# Nanobody design against a putative bacterial XRE family transcriptional regulator

The nanobody covers a surface made mostly of two loops of its target, a putative bacterial XRE family transcriptional regulator. One loop lies near the N-terminus, and the other is a charged stretch further along the chain. All structures and binding effects here are computed estimates that have yet to be confirmed by experiment.

Target sequence: MKHVKTRPKSIFAPRYIQFISDLVKIRKKKNWSQRKLAEVAKVSNCFIGRTETKERRLDLIETIDLMKHLGLSKAEIIKKIGKLL

Starting nanobody: QVQLQESGGGLVQAGGSLRLSCAASGRTLSDYDVGWFRQAPGKEREFVAAIIRGSGTTNYADSVKGRFTISRDNAKNTVYLQMNSLKPEDTAVYYCAAADDLSYTDVKVYWGQGTQVTVSS

Numbering runs sequentially along each chain and follows no antibody scheme. Each trial edits the nanobody and is compared with the parent sequence, the best design up to that point.

## 1. Asp33Asn

Asp33, in CDR1, rests against target Phe12. Replacing it with asparagine is expected to hurt binding badly. The variant has no reliable modelled pose. Since the two side chains are similar in size, the lost negative charge may be what matters beside this basic target loop.

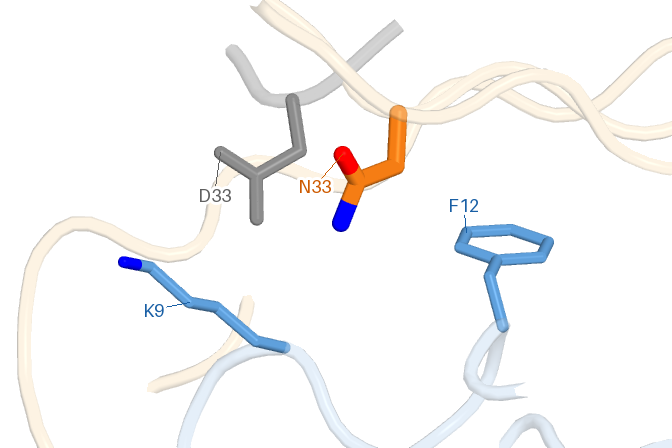
Asp33Asn near target Lys9 and Phe12, with the old side chain gray, the new one orange and target residues blue. Throughout, dashed lines are the polar contacts of just the one model drawn; the text counts only contacts that most of the models share.

## 2. Arg53Val

Arg53, in CDR2, has no steady contact with the target. The valine variant is predicted to bind better and becomes the parent sequence.

Val53 only grazes target His3, Thr6 and Lys9, but binder Asp33 gains a salt bridge and a backbone hydrogen bond at Lys9. Binder Phe47 loses contact with target Pro14, and binder Asn59 with target Pro8. Removing a positive charge plausibly lets the basic loop settle closer to Asp33.

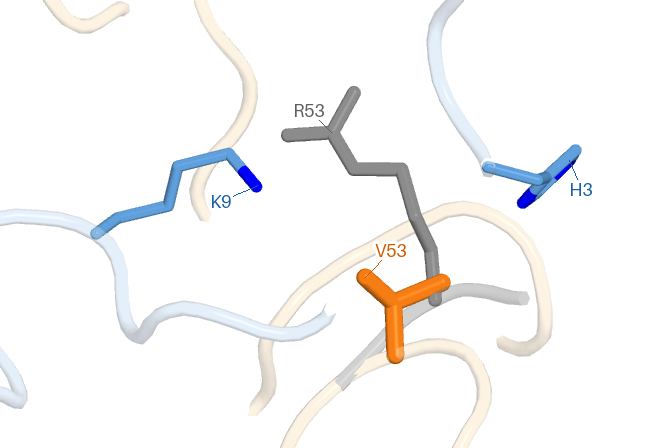
Arg53Val with target His3 and Lys9.

## 3. Asp101Thr + Thr105His

In CDR3, Asp101 lies against target Lys9 and forms a salt bridge with target Arg57, while Thr105 pairs backbone to backbone with Arg57. Together the edits are predicted to be strongly deleterious. No dependable pose emerges. Losing the acid is one possible cause, but this trial cannot separate the edits.

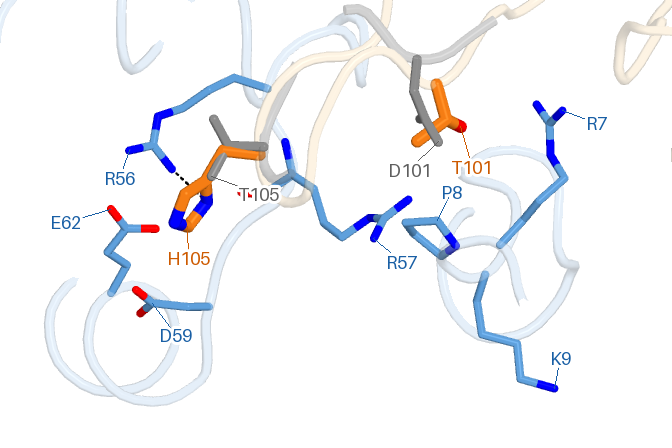
Asp101Thr + Thr105His with target residues including Lys9, Arg56 and Arg57.

## 4. Asp101Leu

Here Asp101, the neighbor of target Lys9 and Arg57, changes alone. With leucine, the nanobody is predicted to bind far worse, and its placement is uncertain. A hydrocarbon side chain cannot pair with either positive charge, which likely explains the loss.

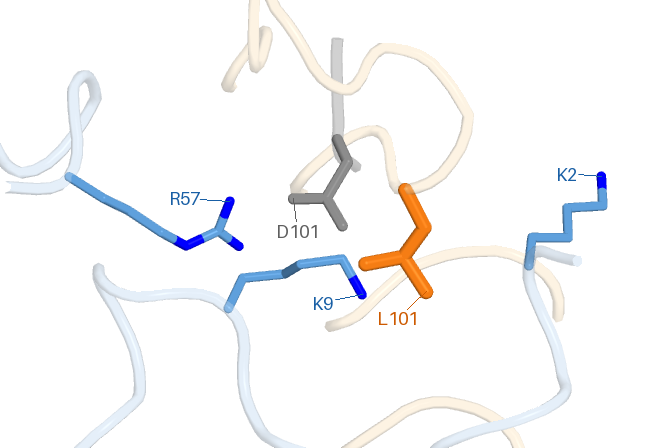
Asp101Leu, laid onto the earlier design's pose, with target Lys2, Lys9 and Arg57.

## 5. Asp106Tyr

Asp106, in CDR3, forms a salt bridge with target Arg50. Tyrosine is expected to help, and the edit is carried forward.

The bridge is gone, but Tyr106 and binder Thr105 now both lie against target Arg56. An aromatic ring suits arginine's long chain and flat charged tip, and this packing seems to be worth more than the ion pair.

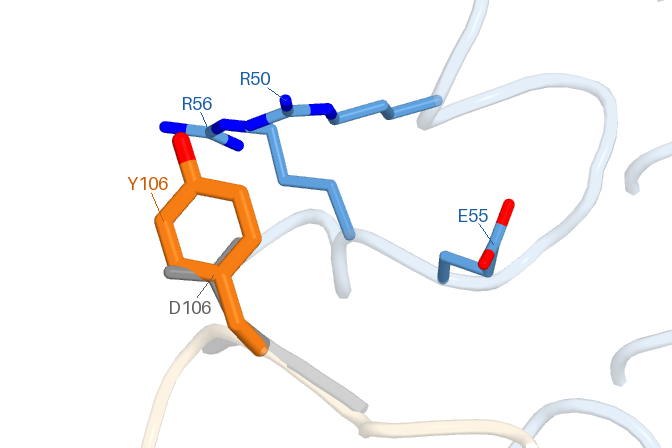
Asp106Tyr with target Arg50, Glu55 and Arg56.

## 6. Asp100Asn

Asp100, in CDR3, makes only glancing contact with target Lys9. The edit is predicted to be neutral, so the parent sequence stands. Asn100 brushes Lys9 just as lightly, suggesting that this charge contributes little.

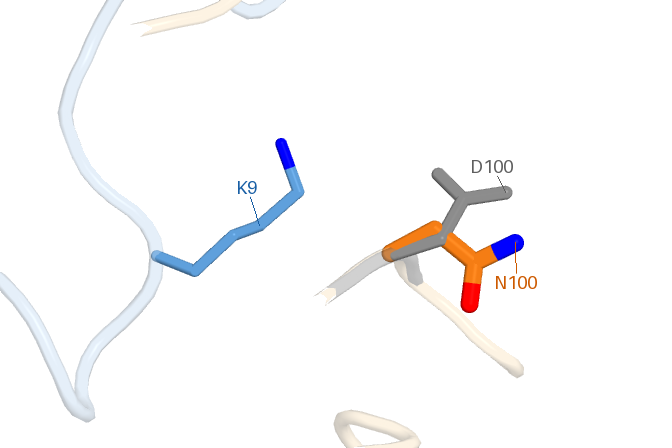
Asp100Asn beside target Lys9.

## 7. Tyr106His

Tyr106 leans on target Arg56. Histidine in its place is expected to hurt. It still reaches Arg56, but binder Thr105 no longer does, so the smaller ring may support this part of the interface less well.

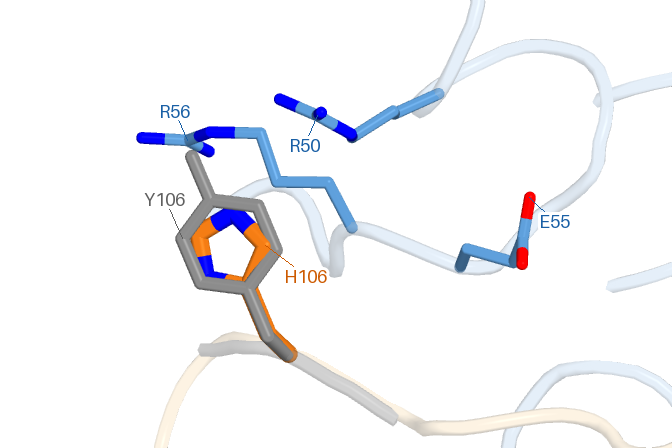
Tyr106His with target Arg50, Glu55 and Arg56.

## 8. Asn59Val + Asp100Thr

Asn59, in CDR2, touches target Pro14 and hydrogen-bonds to the backbone of target Phe12, while Asp100 skims target Lys9. The pair of edits is predicted to be beneficial, and both enter the parent sequence.

Val59 keeps the Pro14 contact without the hydrogen bond, and Thr100 still only skims Lys9. Binder Ile52 now meets target Thr6, and the salt bridge to Lys9 passes from binder Asp33 to Asp101. Valine is a reasonable nonpolar partner for proline, but neither edit can be credited alone.

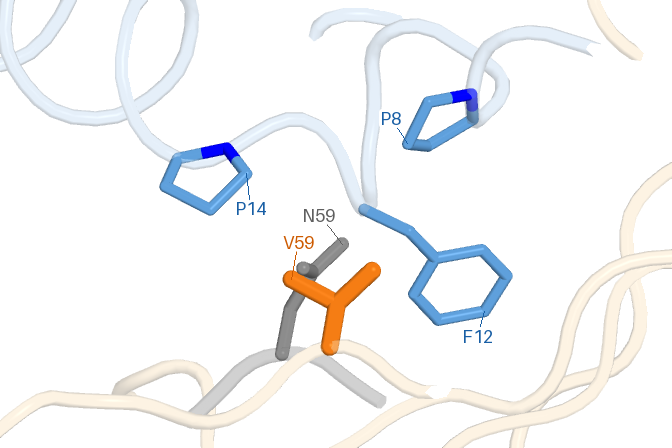
Asn59Val with target Pro8, Phe12 and Pro14.

## 9. Asp33Phe

Asp33 now sits against target Lys9 and Phe12 and hydrogen-bonds to the Lys9 backbone. Phenylalanine is predicted to be highly deleterious. The variant cannot be placed with confidence. Its ring offers neither a charge nor that hydrogen bond, and it may also crowd the loop.

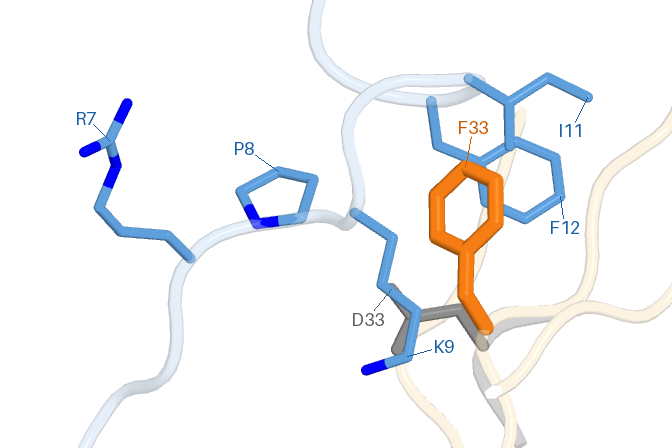
Asp33Phe, laid onto the earlier design's pose, with target residues including Lys9, Ile11 and Phe12.

## 10. Asp33Asn

This edit returns in the current parent sequence, where Asp33 holds the backbone of target Lys9 and touches target Phe12. The variant is again predicted to bind much worse.

Asn33 keeps only the Phe12 contact. Binder Asp101 stops resting against Lys9 and binder Ala97 leaves Phe12, although binder Val59 gains target Pro8. A neutral amide apparently cannot hold the loop as the carboxylate does.

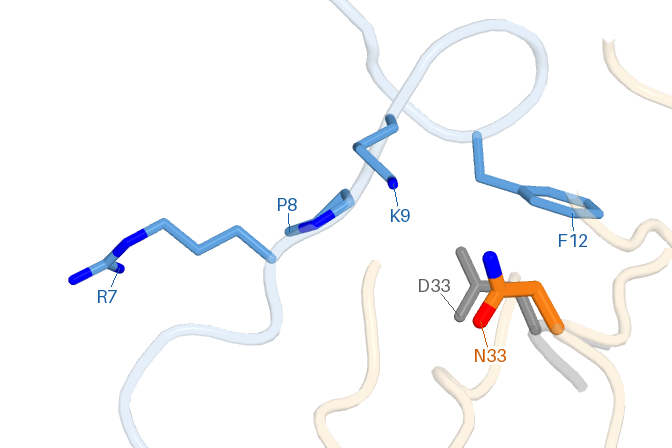
Asp33Asn with target Arg7, Pro8, Lys9 and Phe12.

## 11. Asp33Tyr

Tyrosine takes the place of Asp33, next to target Lys9 and Phe12. It is expected to hurt severely.

Tyr33 touches target Pro8, Lys9 and Phe12, yet the backbone hydrogen bond is lost, along with the packing of binder Asp101 against Lys9. Broader contact does not appear to make up for the missing carboxylate.

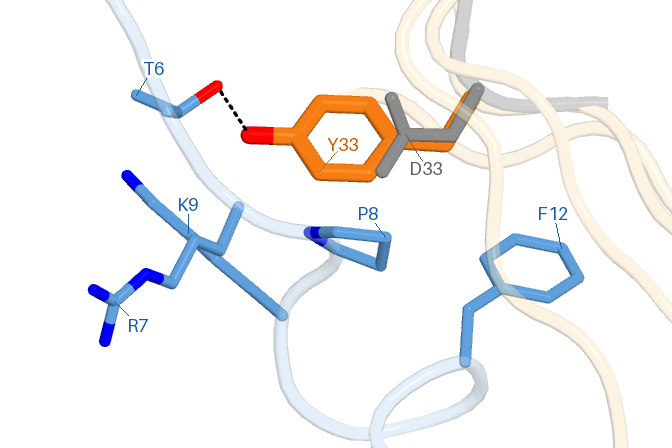
Asp33Tyr with target residues including Pro8, Lys9 and Phe12.

## 12. Tyr106Asp

Tyr106 lies along target Arg56 and, in this parent sequence, hydrogen-bonds to it. Restoring the original aspartate is predicted to make binding far worse. No trustworthy pose results, but the outcome agrees with trial 5 in favoring the ring over an acid.

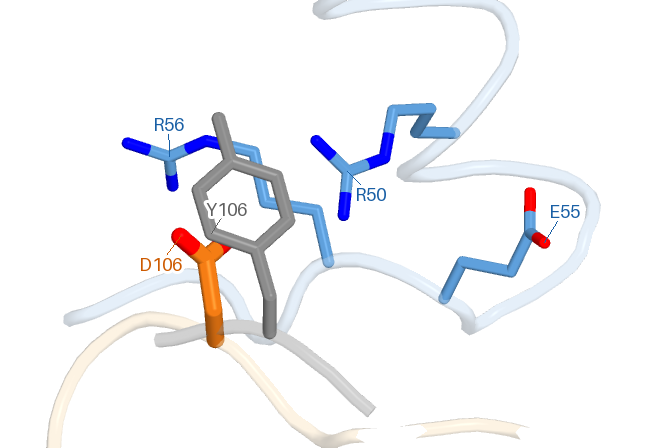
Tyr106Asp with target Arg50, Glu55 and Arg56.

## 13. Ile52Thr

Ile52, in CDR2, contacts target Thr6 and Pro8. Threonine is expected to make little difference and is not carried forward.

Thr52 keeps both contacts and hydrogen-bonds to Thr6. Binder Ser55 also bonds to Thr6, and binder Val59 reaches Pro8. These additions bring no predicted gain, perhaps because the new bonds merely replace bonds to water.

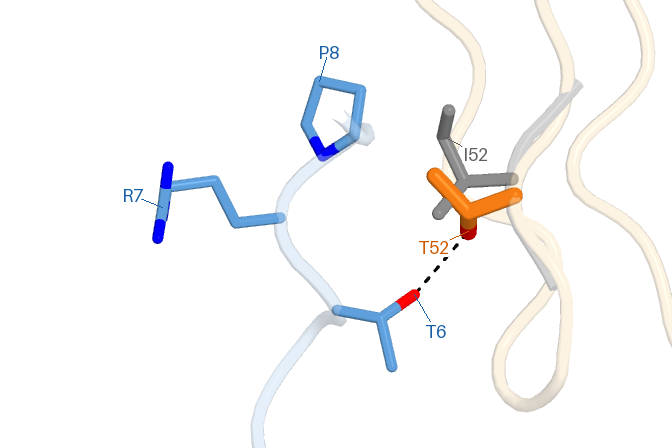
Ile52Thr with target Thr6, Arg7 and Pro8.

## 14. Tyr106Arg

The edit replaces Tyr106, which packs and hydrogen-bonds with target Arg56. Arginine is predicted to be deleterious.

Arg106 touches target Arg50 and Arg56, bringing its positive charge close to that of Arg50. Binder Thr105 loses its Arg56 contact. Repulsion and poorer packing probably outweigh a regained salt bridge between binder Asp33 and target Lys9.

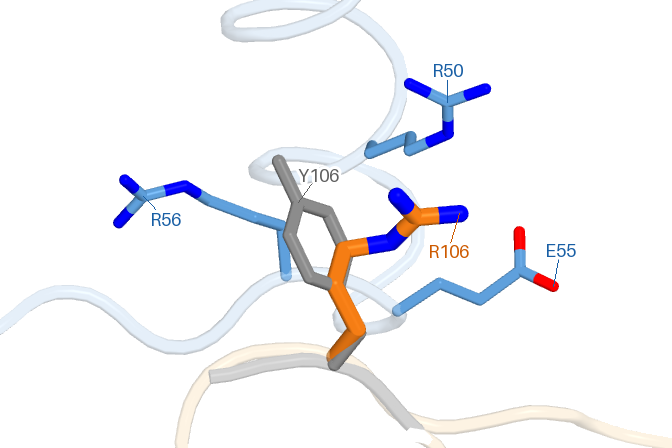
Tyr106Arg with target Arg50, Glu55 and Arg56.

## 15. Ile52Trp + Asp101Glu

Ile52 touches target Thr6 and Pro8, and Asp101 forms salt bridges with target Lys9 and Arg57. The combination is expected to hurt greatly.

Trp52 meets target Arg7 and Lys9 instead, and Glu101 keeps only the Arg57 bridge. Binder Asp33 loses its bond to the Lys9 backbone. Either larger side chain could be displacing the loop.

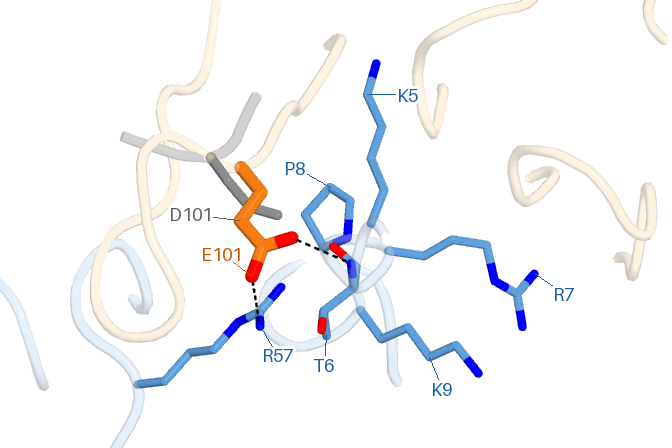
Asp101Glu with target residues including Arg7, Lys9 and Arg57.

## 16. Asp33Tyr + Asp101Asn

Asp33 bonds to the backbone of target Lys9, and Asp101 pairs with its side chain and with target Arg57. This variant is predicted to bind far worse. Its pose is unresolved. Both acids around Lys9 are gone, but Asp33Tyr alone already carries a large predicted penalty, so the share of Asp101Asn is unknown.

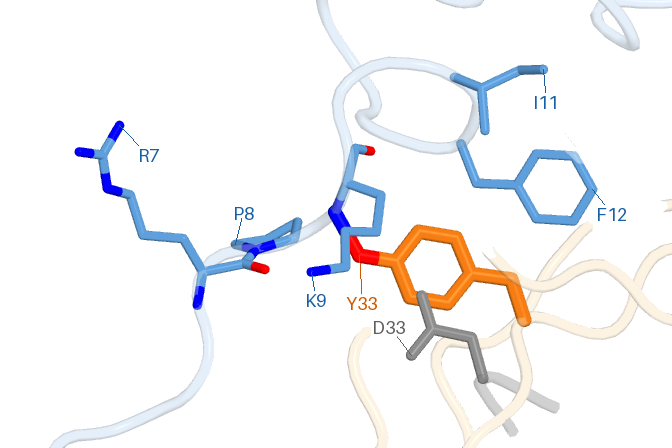
Asp33Tyr with target residues including Pro8, Lys9 and Phe12.

## The resulting design

The best design comes from trial 8 and carries Arg53Val + Asn59Val + Asp100Thr + Asp106Tyr. It is predicted to bind far better than the starting nanobody, with a confidently modelled interface.

Final sequence: QVQLQESGGGLVQAGGSLRLSCAASGRTLSDYDVGWFRQAPGKEREFVAAIIVGSGTTVYADSVKGRFTISRDNAKNTVYLQMNSLKPEDTAVYYCAAATDLSYTYVKVYWGQGTQVTVSS

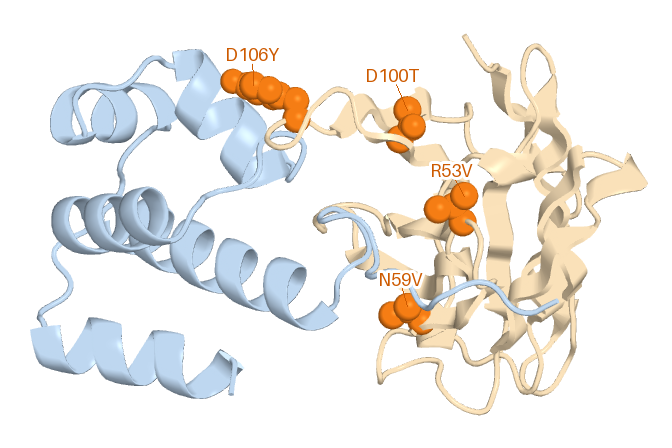
The final complex, with the target pale blue, the binder pale orange and side chains that differ from the start shown as orange spheres.

## What this target wants from a binder

The predictions favor aspartates at binder positions 33 and 101. Asp33 holds the backbone of target Lys9, and Asp101 bridges Lys9 and target Arg57. At binder position 106 they favor tyrosine, which packs and hydrogen-bonds with target Arg56. Valine is preferred to arginine at 53, and Val59 with Thr100 is favored as a pair.

In the model, binder Phe37, Phe47, Ala50, Ala97, Ala99, Val109 and Trp111 form a nonpolar bed for target Ile11 and Phe12. The backbone of binder residues 104, 105 and 107 bonds to target Arg57 and Glu55, and binder Glu44 pairs with target Lys28. Of these positions, only 105 is edited, and never alone, so their importance is inferred from contacts.

The predictions argue against an amide or aromatic ring at binder position 33, leucine at 101, and aspartate, histidine or arginine at 106. Enlarging 52 and 101 together is also disfavored, whereas threonine at 52 and asparagine at 100 appear tolerated.